A lysine on a helix of the target, an EthD domain-containing protein from leotiomyceta, was the landmark of this site, reached by loops from both chains of an antibody Fv. All structures and outcomes described here were computed, not measured.

Target sequence: MESQQLLALTICGYKKSDISEEDYRHYMTKVHAPLVAGLMEKYGFVSWNMTHNTSATRPEMAKLYDPQFANVADYDAIVQIVFKDVDDFVRMKADPHFMKSVTPDHEKFADTKRSKYVTHLREE

Starting Fv: VH: EVQLQQSGGELAKPGASVKMSCKSSGYTSTNYRVHWAKQAAGAGLEWIGYIIFFNGVTAYNAAFKGKATLAADKSSSTAYMAAAALTSEDSAVYYCARDDKNNDVYWGQGTTLTVSS VL: DVLMTQAPLTLPVSLGDQASISCRSSQALVDVSGITYLEWYLQKPGQSPALLIYKVSERHSGVPDRFSGSGSGTDFTLKISRVEAEDLGVYYCFQESADSSTFGGGTKLEIK

Here is the predicted structure of the unmutated complex.
Amino acid sequence: MESQQLLALTICGYKKSDISEEDYRHYMTKVHAPLVAGLMEKYGFVSWNMTHNTSATRPEMAKLYDPQFANVADYDAIVQIVFKDVDDFVRMKADPHFMKSVTPDHEKFADTKRSKYVTHLREE
Amino acid sequence: EVQLQQSGGELAKPGASVKMSCKSSGYTSTNYRVHWAKQAAGAGLEWIGYIIFFNGVTAYNAAFKGKATLAADKSSSTAYMAAAALTSEDSAVYYCARDDKNNDVYWGQGTTLTVSS
Amino acid sequence: DVLMTQAPLTLPVSLGDQASISCRSSQALVDVSGITYLEWYLQKPGQSPALLIYKVSERHSGVPDRFSGSGSGTDFTLKISRVEAEDLGVYYCFQESADSSTFGGGTKLEIK
Repeated sequence: MESQQLLALTICGYKKSDISEEDYRHYMTKVHAPLVAGLMEKYGFVSWNMTHNTSATRPEMAKLYDPQFANVADYDAIVQIVFKDVDDFVRMKADPHFMKSVTPDHEKFADTKRSKYVTHLREE
Repeated sequence: EVQLQQSGGELAKPGASVKMSCKSSGYTSTNYRVHWAKQAAGAGLEWIGYIIFFNGVTAYNAAFKGKATLAADKSSSTAYMAAAALTSEDSAVYYCARDDKNNDVYWGQGTTLTVSS
Repeated sequence: DVLMTQAPLTLPVSLGDQASISCRSSQALVDVSGITYLEWYLQKPGQSPALLIYKVSERHSGVPDRFSGSGSGTDFTLKISRVEAEDLGVYYCFQESADSSTFGGGTKLEIK
């Protein structure tokens, strides 16, 4: 808890099967991200970013292929959230806004049963 | 359908402690919090605190810090409230309420605590 | 902590009347993303409270449309357009935050 090192939570997510790639990206960037943004500031998170695998970008991975790269991940989006202390994230999850507005909103765009999560040390 | 079943009424002497329970059934999500509230006879509702069920995070009304302690047992889907150093002013009906992500709130039936010498 | 003051404390009505219940907070209920987590509960005689309104104005499932909530900042109102016998009881507002939550003092809706 007294570490000066930064931590990151990486969320590897999948879109719902019944929405388009473009609607997924639009919802995440224009609807969901603004819904969460105030919490990031309130709880003092360092930074966050979002990246998407799209029909335009997935072929770029094929250009990198060799037999060692055979296990290509198929996530639709990756979100990384950087914080100083995991307890800041725990406190954010206890906020009524997270529980009553953010969490239900995930069901509008994400297949949350497929999502993968890792907390890891952020190196320079 | 979610239902909350609270433990039975309690009769206690001043200075004693009590532990009451609130068992949730009918829905197995762990993404919820349990609030506790006090209602003395003829009085309104007074918020005691909450516990977030899956991680044990709590918050308390300042008036109840040191009086009440909240806990949760995920394996039995049961929340607990313990109260210590009881006085006659602690005599009341105590409610639990489950508050979850769907903006649904479910209340238990109440546990009556009577503290008398 | 935030204090919640309800008015009136007792509201006598005839069946079919419109009823209006006020809830005022000691400080603005400012929350992230413009959402205020304020709720209204009804406790009928001899029963546990039940949720009527959440997020200021959203009716809980099964609540008749004669109930409506409104307000912002420090001032919030619950209205009943035509009071029915099943609406009698004590109404509470409830503000919710990560650190602390508060019930209003209650408003008893009763027959004249």

Numbering is sequential along each chain, and residues without a heavy-chain or light-chain label belong to the target. The lysine, Lys100, began with salt bridges to heavy-chain Asp99 and light-chain Glu39 and Glu96. Around it, the Fv covered the stretch from Ala94 to Pro104 and part of a second helix at Gly38 and Leu39. Each round was compared with the parent, the best design up to that point.

## Round 1: CDR-H1 and CDR-L2

Put simply, heavy-chain Y32L with light-chain K55L made the predicted binding far weaker. Heavy-chain Tyr32 had only grazed Met99, while light-chain Lys55 had donated a hydrogen bond to Ser101, which leucine cannot do. The variant could not be placed on the target with confidence, so the contacts could not show which change was responsible. The parent stayed.

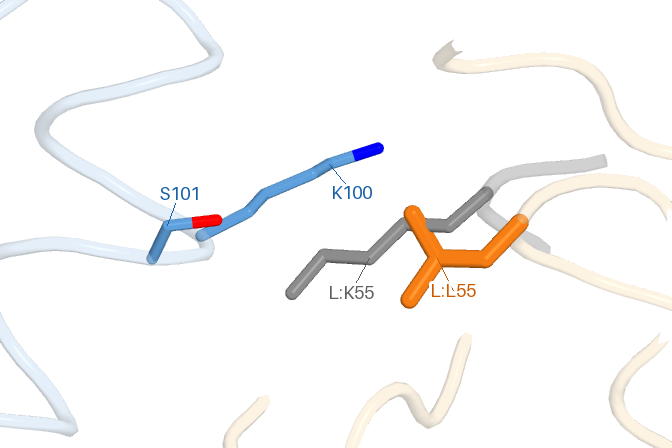
Light-chain K55L beside Lys100 and Ser101, with the old side chain gray, the new one orange and target residues blue. Throughout, dashed lines are the polar contacts of just the one model drawn; some don't hold up in repeat predictions, and the text doesn't count them.

## Round 2: CDR-H1

Heavy-chain R33Y appeared to improve binding in the model, and it became the parent. Like the arginine, the tyrosine hydrogen-bonded to the Ala94 backbone and lay against Met99, while heavy-chain Lys101 slipped off Pro104. These contacts did not explain the gain. Possibly a rigid, neutral ring suited this largely nonpolar patch better than a flexible cation.

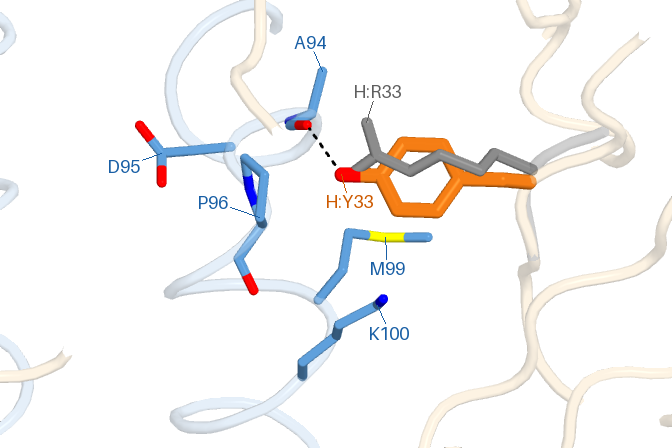
Heavy-chain R33Y with Ala94, Pro96 and Met99.

## Round 3: CDR-H3

Given heavy-chain D99E and K101D, predicted binding dropped sharply, and the pair was discarded. Heavy-chain Glu99 kept the salt bridge to Lys100 and added some packing against it. Heavy-chain Asp101, like the lysine before it, only skimmed the helix from Met99 to Pro104, and it no longer reached Glu107. So large a loss was not evident from the contacts, though another acid in an already acidic loop may have been costly.

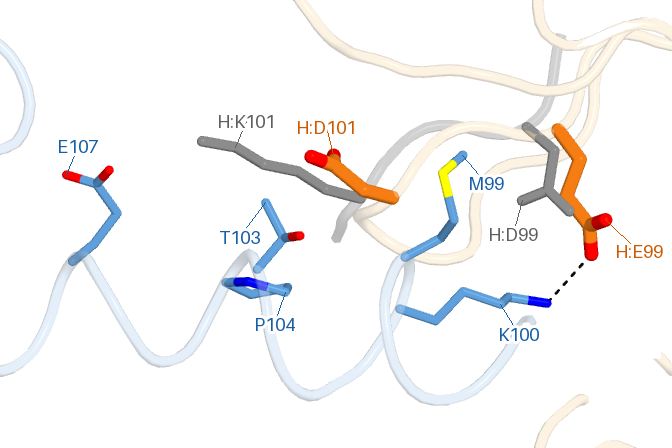
Heavy-chain D99E and K101D near Lys100, Pro104 and Glu107.

## Round 4: CDR-H3 and CDR-L3

Heavy-chain K101Q with light-chain E96L made the Fv stick more tightly in the prediction, and both were carried forward. Heavy-chain Gln101 settled onto Met99 and Thr103, which the lysine had merely brushed. Light-chain Leu96 kept the contact with Pro96 and lay along Lys100 instead of pairing with its charge.

Lys100 also lost its salt bridge to light-chain Glu39, but gained hydrogen bonds to heavy-chain Asn103 and the backbone of heavy-chain Asp100. A lysine has a long hydrocarbon stem, and covering it while offering the tip neutral partners may have cost less desolvation than burying several acids. Neither change was tested alone.

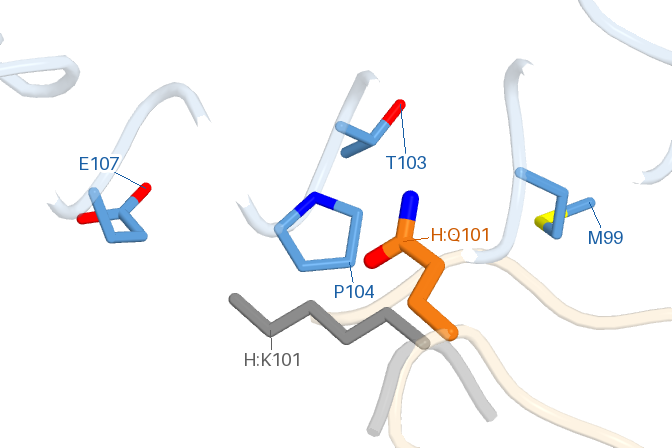
Heavy-chain K101Q with Met99, Thr103 and Pro104.

## Round 5: CDR-H1 and CDR-H3

Heavy-chain Y33A with N103D appeared to impair the modelled binding severely, and neither was kept. The alanine lost the hydrogen bond to Ala94 and scarcely reached Met99, from which heavy-chain Asn31 and Gln101 also withdrew. Heavy-chain Asp103 turned a hydrogen bond with Lys100 into a salt bridge. If that helped at all, it was outweighed, plausibly by the space left where the ring had been.

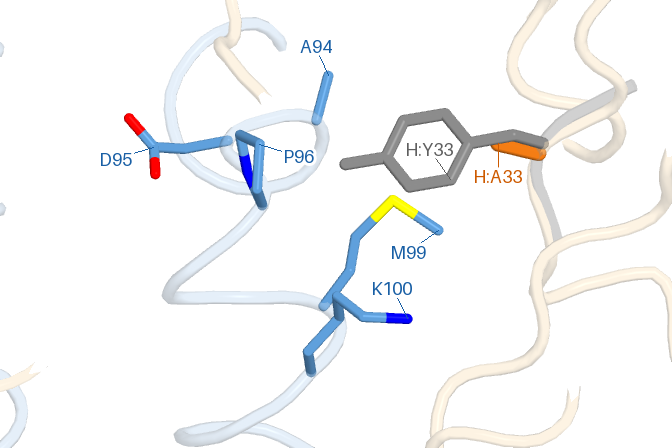
Heavy-chain Y33A with Ala94 and Met99.

## Round 6: CDR-H2 and CDR-L1

With heavy-chain Y50I and light-chain E39Q, computed binding fell steeply, leaving the parent in place. The isoleucine lost the tyrosine's faint contact with Ala94, and light-chain Gln39 stayed at the margin of Lys100, as the glutamate had. Heavy-chain Tyr33 gained a bond to the Asp95 backbone, but heavy-chain Asn103 let go of Lys100. The two replaced residues may have supported their neighbours more than their own sparse contacts suggested.

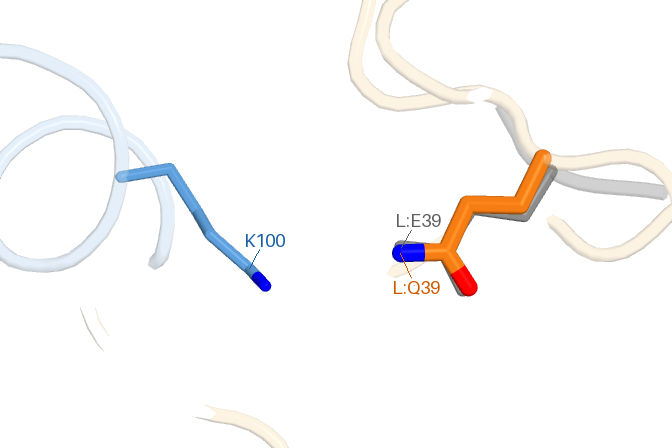
Light-chain E39Q beside Lys100.

## Round 7: CDR-H1, CDR-H2 and CDR-L1

Heavy-chain Y33M and V57I with light-chain D31S loosened the predicted hold on the target, and all were dropped. The methionine rested on Pro96 and Met99 but lacked the hydrogen bond to Ala94. Heavy-chain Ile57 reached Val90, Arg91 and Ala94 better than valine had, and light-chain Ser31 removed an acid from beside Asp95 without making a stable contact. Both looked benign, which cast suspicion on the missing tyrosine.

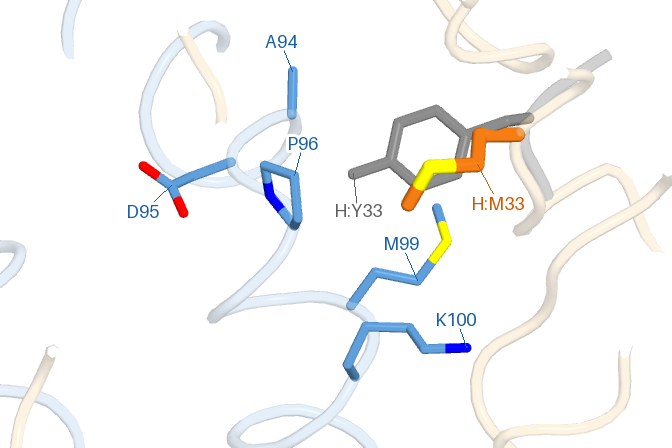
Heavy-chain Y33M with Ala94, Pro96 and Met99.

## Round 8: CDR-H2 and CDR-L1

Heavy-chain I52N with light-chain D31Y appeared to weaken binding in the model, so the parent stood. Light-chain Tyr31 replaced a like-charge approach to Asp95 with a hydrogen bond, and lay against both Asp95 and His97. Heavy-chain Asn52 still touched Ala94, though light-chain Tyr37 came off Pro96. The contacts looked richer overall and did not account for the loss; placing a polar amide against the alanine was one possible cost.

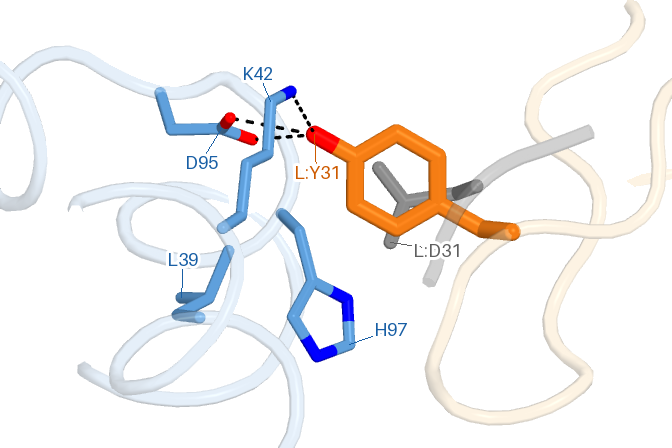
Light-chain D31Y with Asp95 and His97.

## Round 9: CDR-H1, CDR-H2 and CDR-L3

Given heavy-chain S29Y and V57Y with light-chain A98V, predicted binding rose, and this became the parent. Heavy-chain Tyr57 spread across Val90, Arg91 and Ala94, where valine had made only glancing contact. Light-chain Val98 extended the alanine's contact with Asp95 to Arg91 and Ala94. Nearby, heavy-chain Tyr33 closed onto Ala94 and light-chain Asp99 formed a salt bridge with Arg91.

Heavy-chain Tyr29, like the serine, made no lasting contact. Fuller coverage of the helix around Ala94 was the likeliest explanation, although the credit could not be divided.

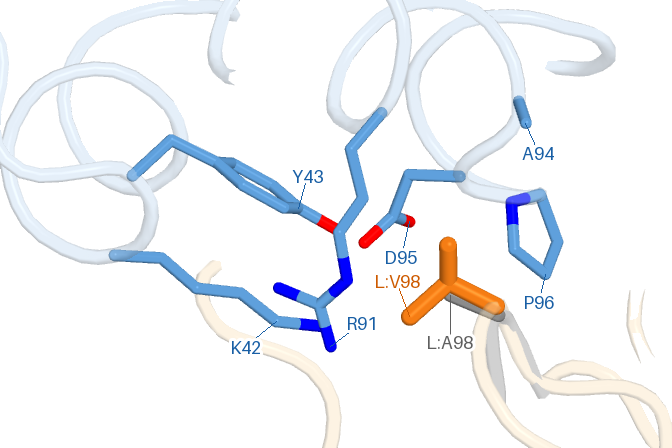
Light-chain A98V with Arg91, Ala94 and Asp95.

## Round 10: CDR-H1

Put simply, heavy-chain N31D left the Fv predicted to stick about as well as before, and it was not adopted. The aspartate drew back from Met99, which the asparagine had rested against. Heavy-chain Gln101 also left Met99, and light-chain contacts with Lys42 and His97 lapsed. Meanwhile heavy-chain Tyr29 hydrogen-bonded to Thr112 and the Lys113 backbone, so gains and losses may have cancelled.

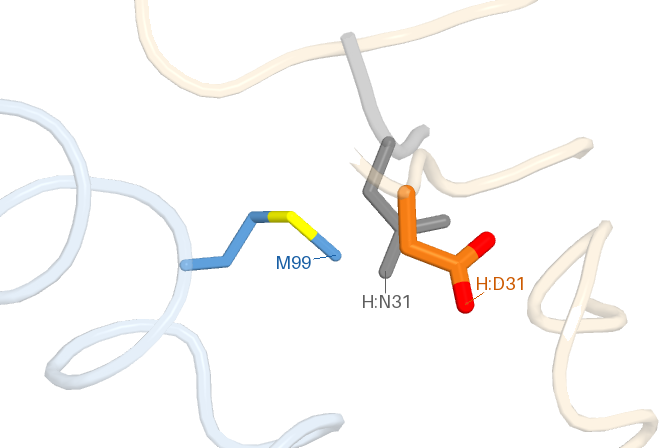
Heavy-chain N31D beside Met99.

## Round 11: CDR-H3, CDR-L1 and CDR-L3

Heavy-chain Q101E with light-chain S33D and L96E appeared to impair the computed binding, and the set was rejected. Heavy-chain Glu101 held Met99 but lost Thr103, while light-chain Asp33 kept the serine's hydrogen bond to His97 and added packing there. Lys100 regained its salt bridges to light-chain Glu96 and Glu39 and gave up the hydrogen bonds to heavy-chain Asp100 and Asn103. This mirrored round 4 and again suggested that more acids around the lysine were no advantage.

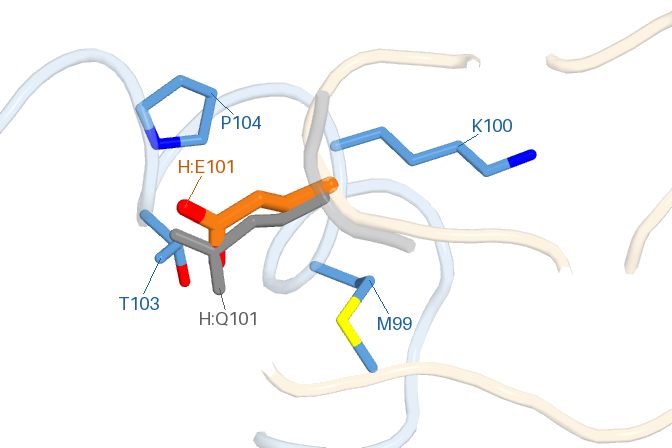
Heavy-chain Q101E with Met99 and Thr103.

## Round 12: CDR-H1, CDR-L2 and CDR-L3

With heavy-chain Y33N and light-chain K55M and S97F, predicted binding fell a long way, and the parent was retained. The asparagine touched Met99 but lost Ala94 altogether. Light-chain Lys55 had lain against Lys100 and hydrogen-bonded to its backbone and to Ser101; methionine, with no donor in its side chain, only brushed them. Light-chain Phe97 stayed as peripheral to Pro96 as the serine. Losing polar anchors on both chains probably explained the drop.

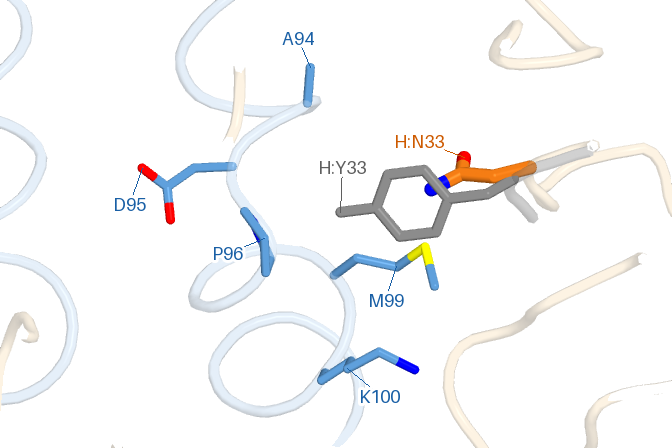
Heavy-chain Y33N with Ala94 and Met99.

## Round 13: CDR-H1 and CDR-L3

Heavy-chain N31L with light-chain V98N made the Fv stick less tightly in the prediction, and neither went forward. The leucine sat on Met99 as the asparagine had. Light-chain Asn98 found a hydrogen bond to Tyr43 and kept Asp95, but gave up Arg91 and Ala94, and the neighbouring salt bridge from light-chain Asp99 to Arg91 disappeared. The new bond seemed a poor exchange for the valine's nonpolar fit, although the leucine could also have contributed.

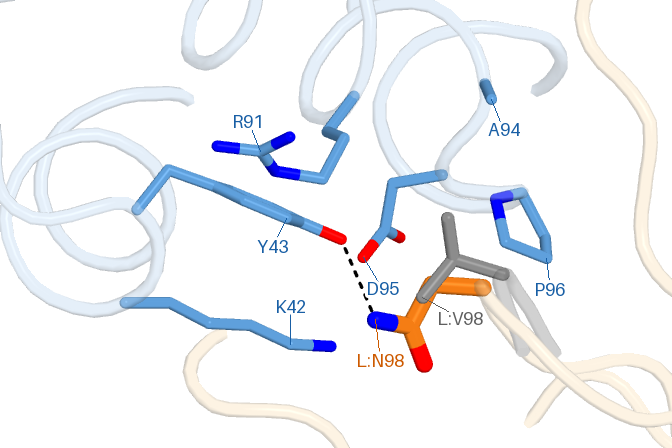
Light-chain V98N with Tyr43, Arg91, Ala94 and Asp95.

## Round 14: CDR-H1

Heavy-chain Y33Q appeared to reduce binding in the model and was set aside. Glutamine stayed on Met99 but neither covered Ala94 nor bonded to its backbone, and heavy-chain Asn31 lost its own contact with Met99. As a lone change, this showed the tyrosine's contribution directly. Only arginine and tyrosine had reached that backbone from this position, suggesting a need for both length and a donor.

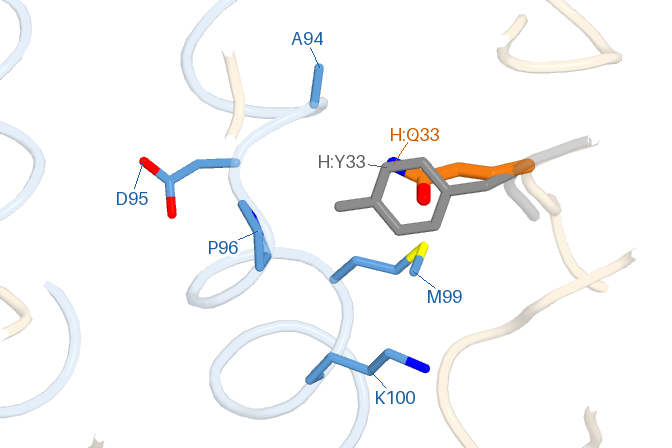
Heavy-chain Y33Q with Ala94 and Met99.

## Round 15: CDR-H2, CDR-H3 and CDR-L1

Given heavy-chain N55R and D100A with light-chain D31Q, predicted binding dropped, and the parent remained. The arginine bonded to the backbones of Val90 and Lys93, where the asparagine had just grazed Val90. However, heavy-chain Ala100 lost the backbone hydrogen bond to Lys100. Alanine has the same backbone atoms, so the aspartate may have been shaping the loop. Light-chain Gln31 escaped the like charge of Asp95 but lost the contact with His97.

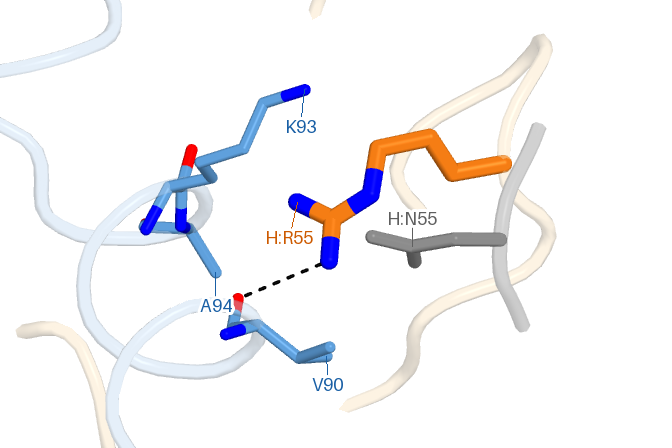
Heavy-chain N55R with Val90 and Lys93.

## The resulting design

The best design was the parent from round 9, carrying heavy-chain S29Y, R33Y, V57Y and K101Q with light-chain E96L and A98V. It was confidently placed on the target and predicted to bind far better than the start.

Its sequence: VH: EVQLQQSGGELAKPGASVKMSCKSSGYTYTNYYVHWAKQAAGAGLEWIGYIIFFNGYTAYNAAFKGKATLAADKSSSTAYMAAAALTSEDSAVYYCARDDQNNDVYWGQGTTLTVSS VL: DVLMTQAPLTLPVSLGDQASISCRSSQALVDVSGITYLEWYLQKPGQSPALLIYKVSERHSGVPDRFSGSGSGTDFTLKISRVEAEDLGVYYCFQLSVDSSTFGGGTKLEIK

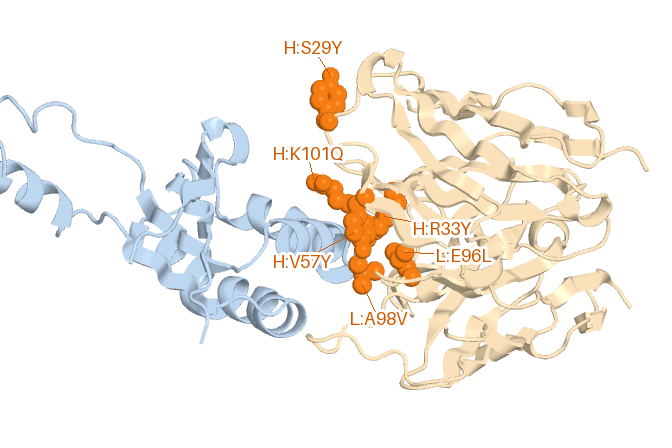
The whole final complex, with the target pale blue, the binder pale orange and side chains that differ from the start as orange spheres.

## What the target wanted

The predictions favored tyrosine at heavy-chain 33, covering Ala94 and Met99 while bonding to the Ala94 backbone. This was the best-isolated preference. Around it, they favored aromatic or aliphatic cover for Val90, Arg91 and Ala94, supplied by heavy-chain Tyr50, Ile52 and Tyr57 and light-chain Val98, with light-chain Asp99 pairing with Arg91.

At Lys100 they favored a mixed setting: a salt bridge from heavy-chain Asp99, hydrogen bonds from heavy-chain Asn103 and the heavy-chain Asp100 backbone, and light-chain Leu96 alongside. Neutral heavy-chain Gln101 covered Met99 and Thr103. Light-chain Tyr37 and Lys55 provided donors for Ser101, and light-chain Val32 rested on the second helix.

They argued against shortening heavy-chain 33, adding acids around Lys100, or making light-chain 55 nonpolar. Disturbing heavy-chain Tyr50 and light-chain Glu39 together was also costly, and no design that replaced light-chain Asp31 improved, despite its closeness to Asp95. Most of these cautions rested on combined changes and were correspondingly less certain.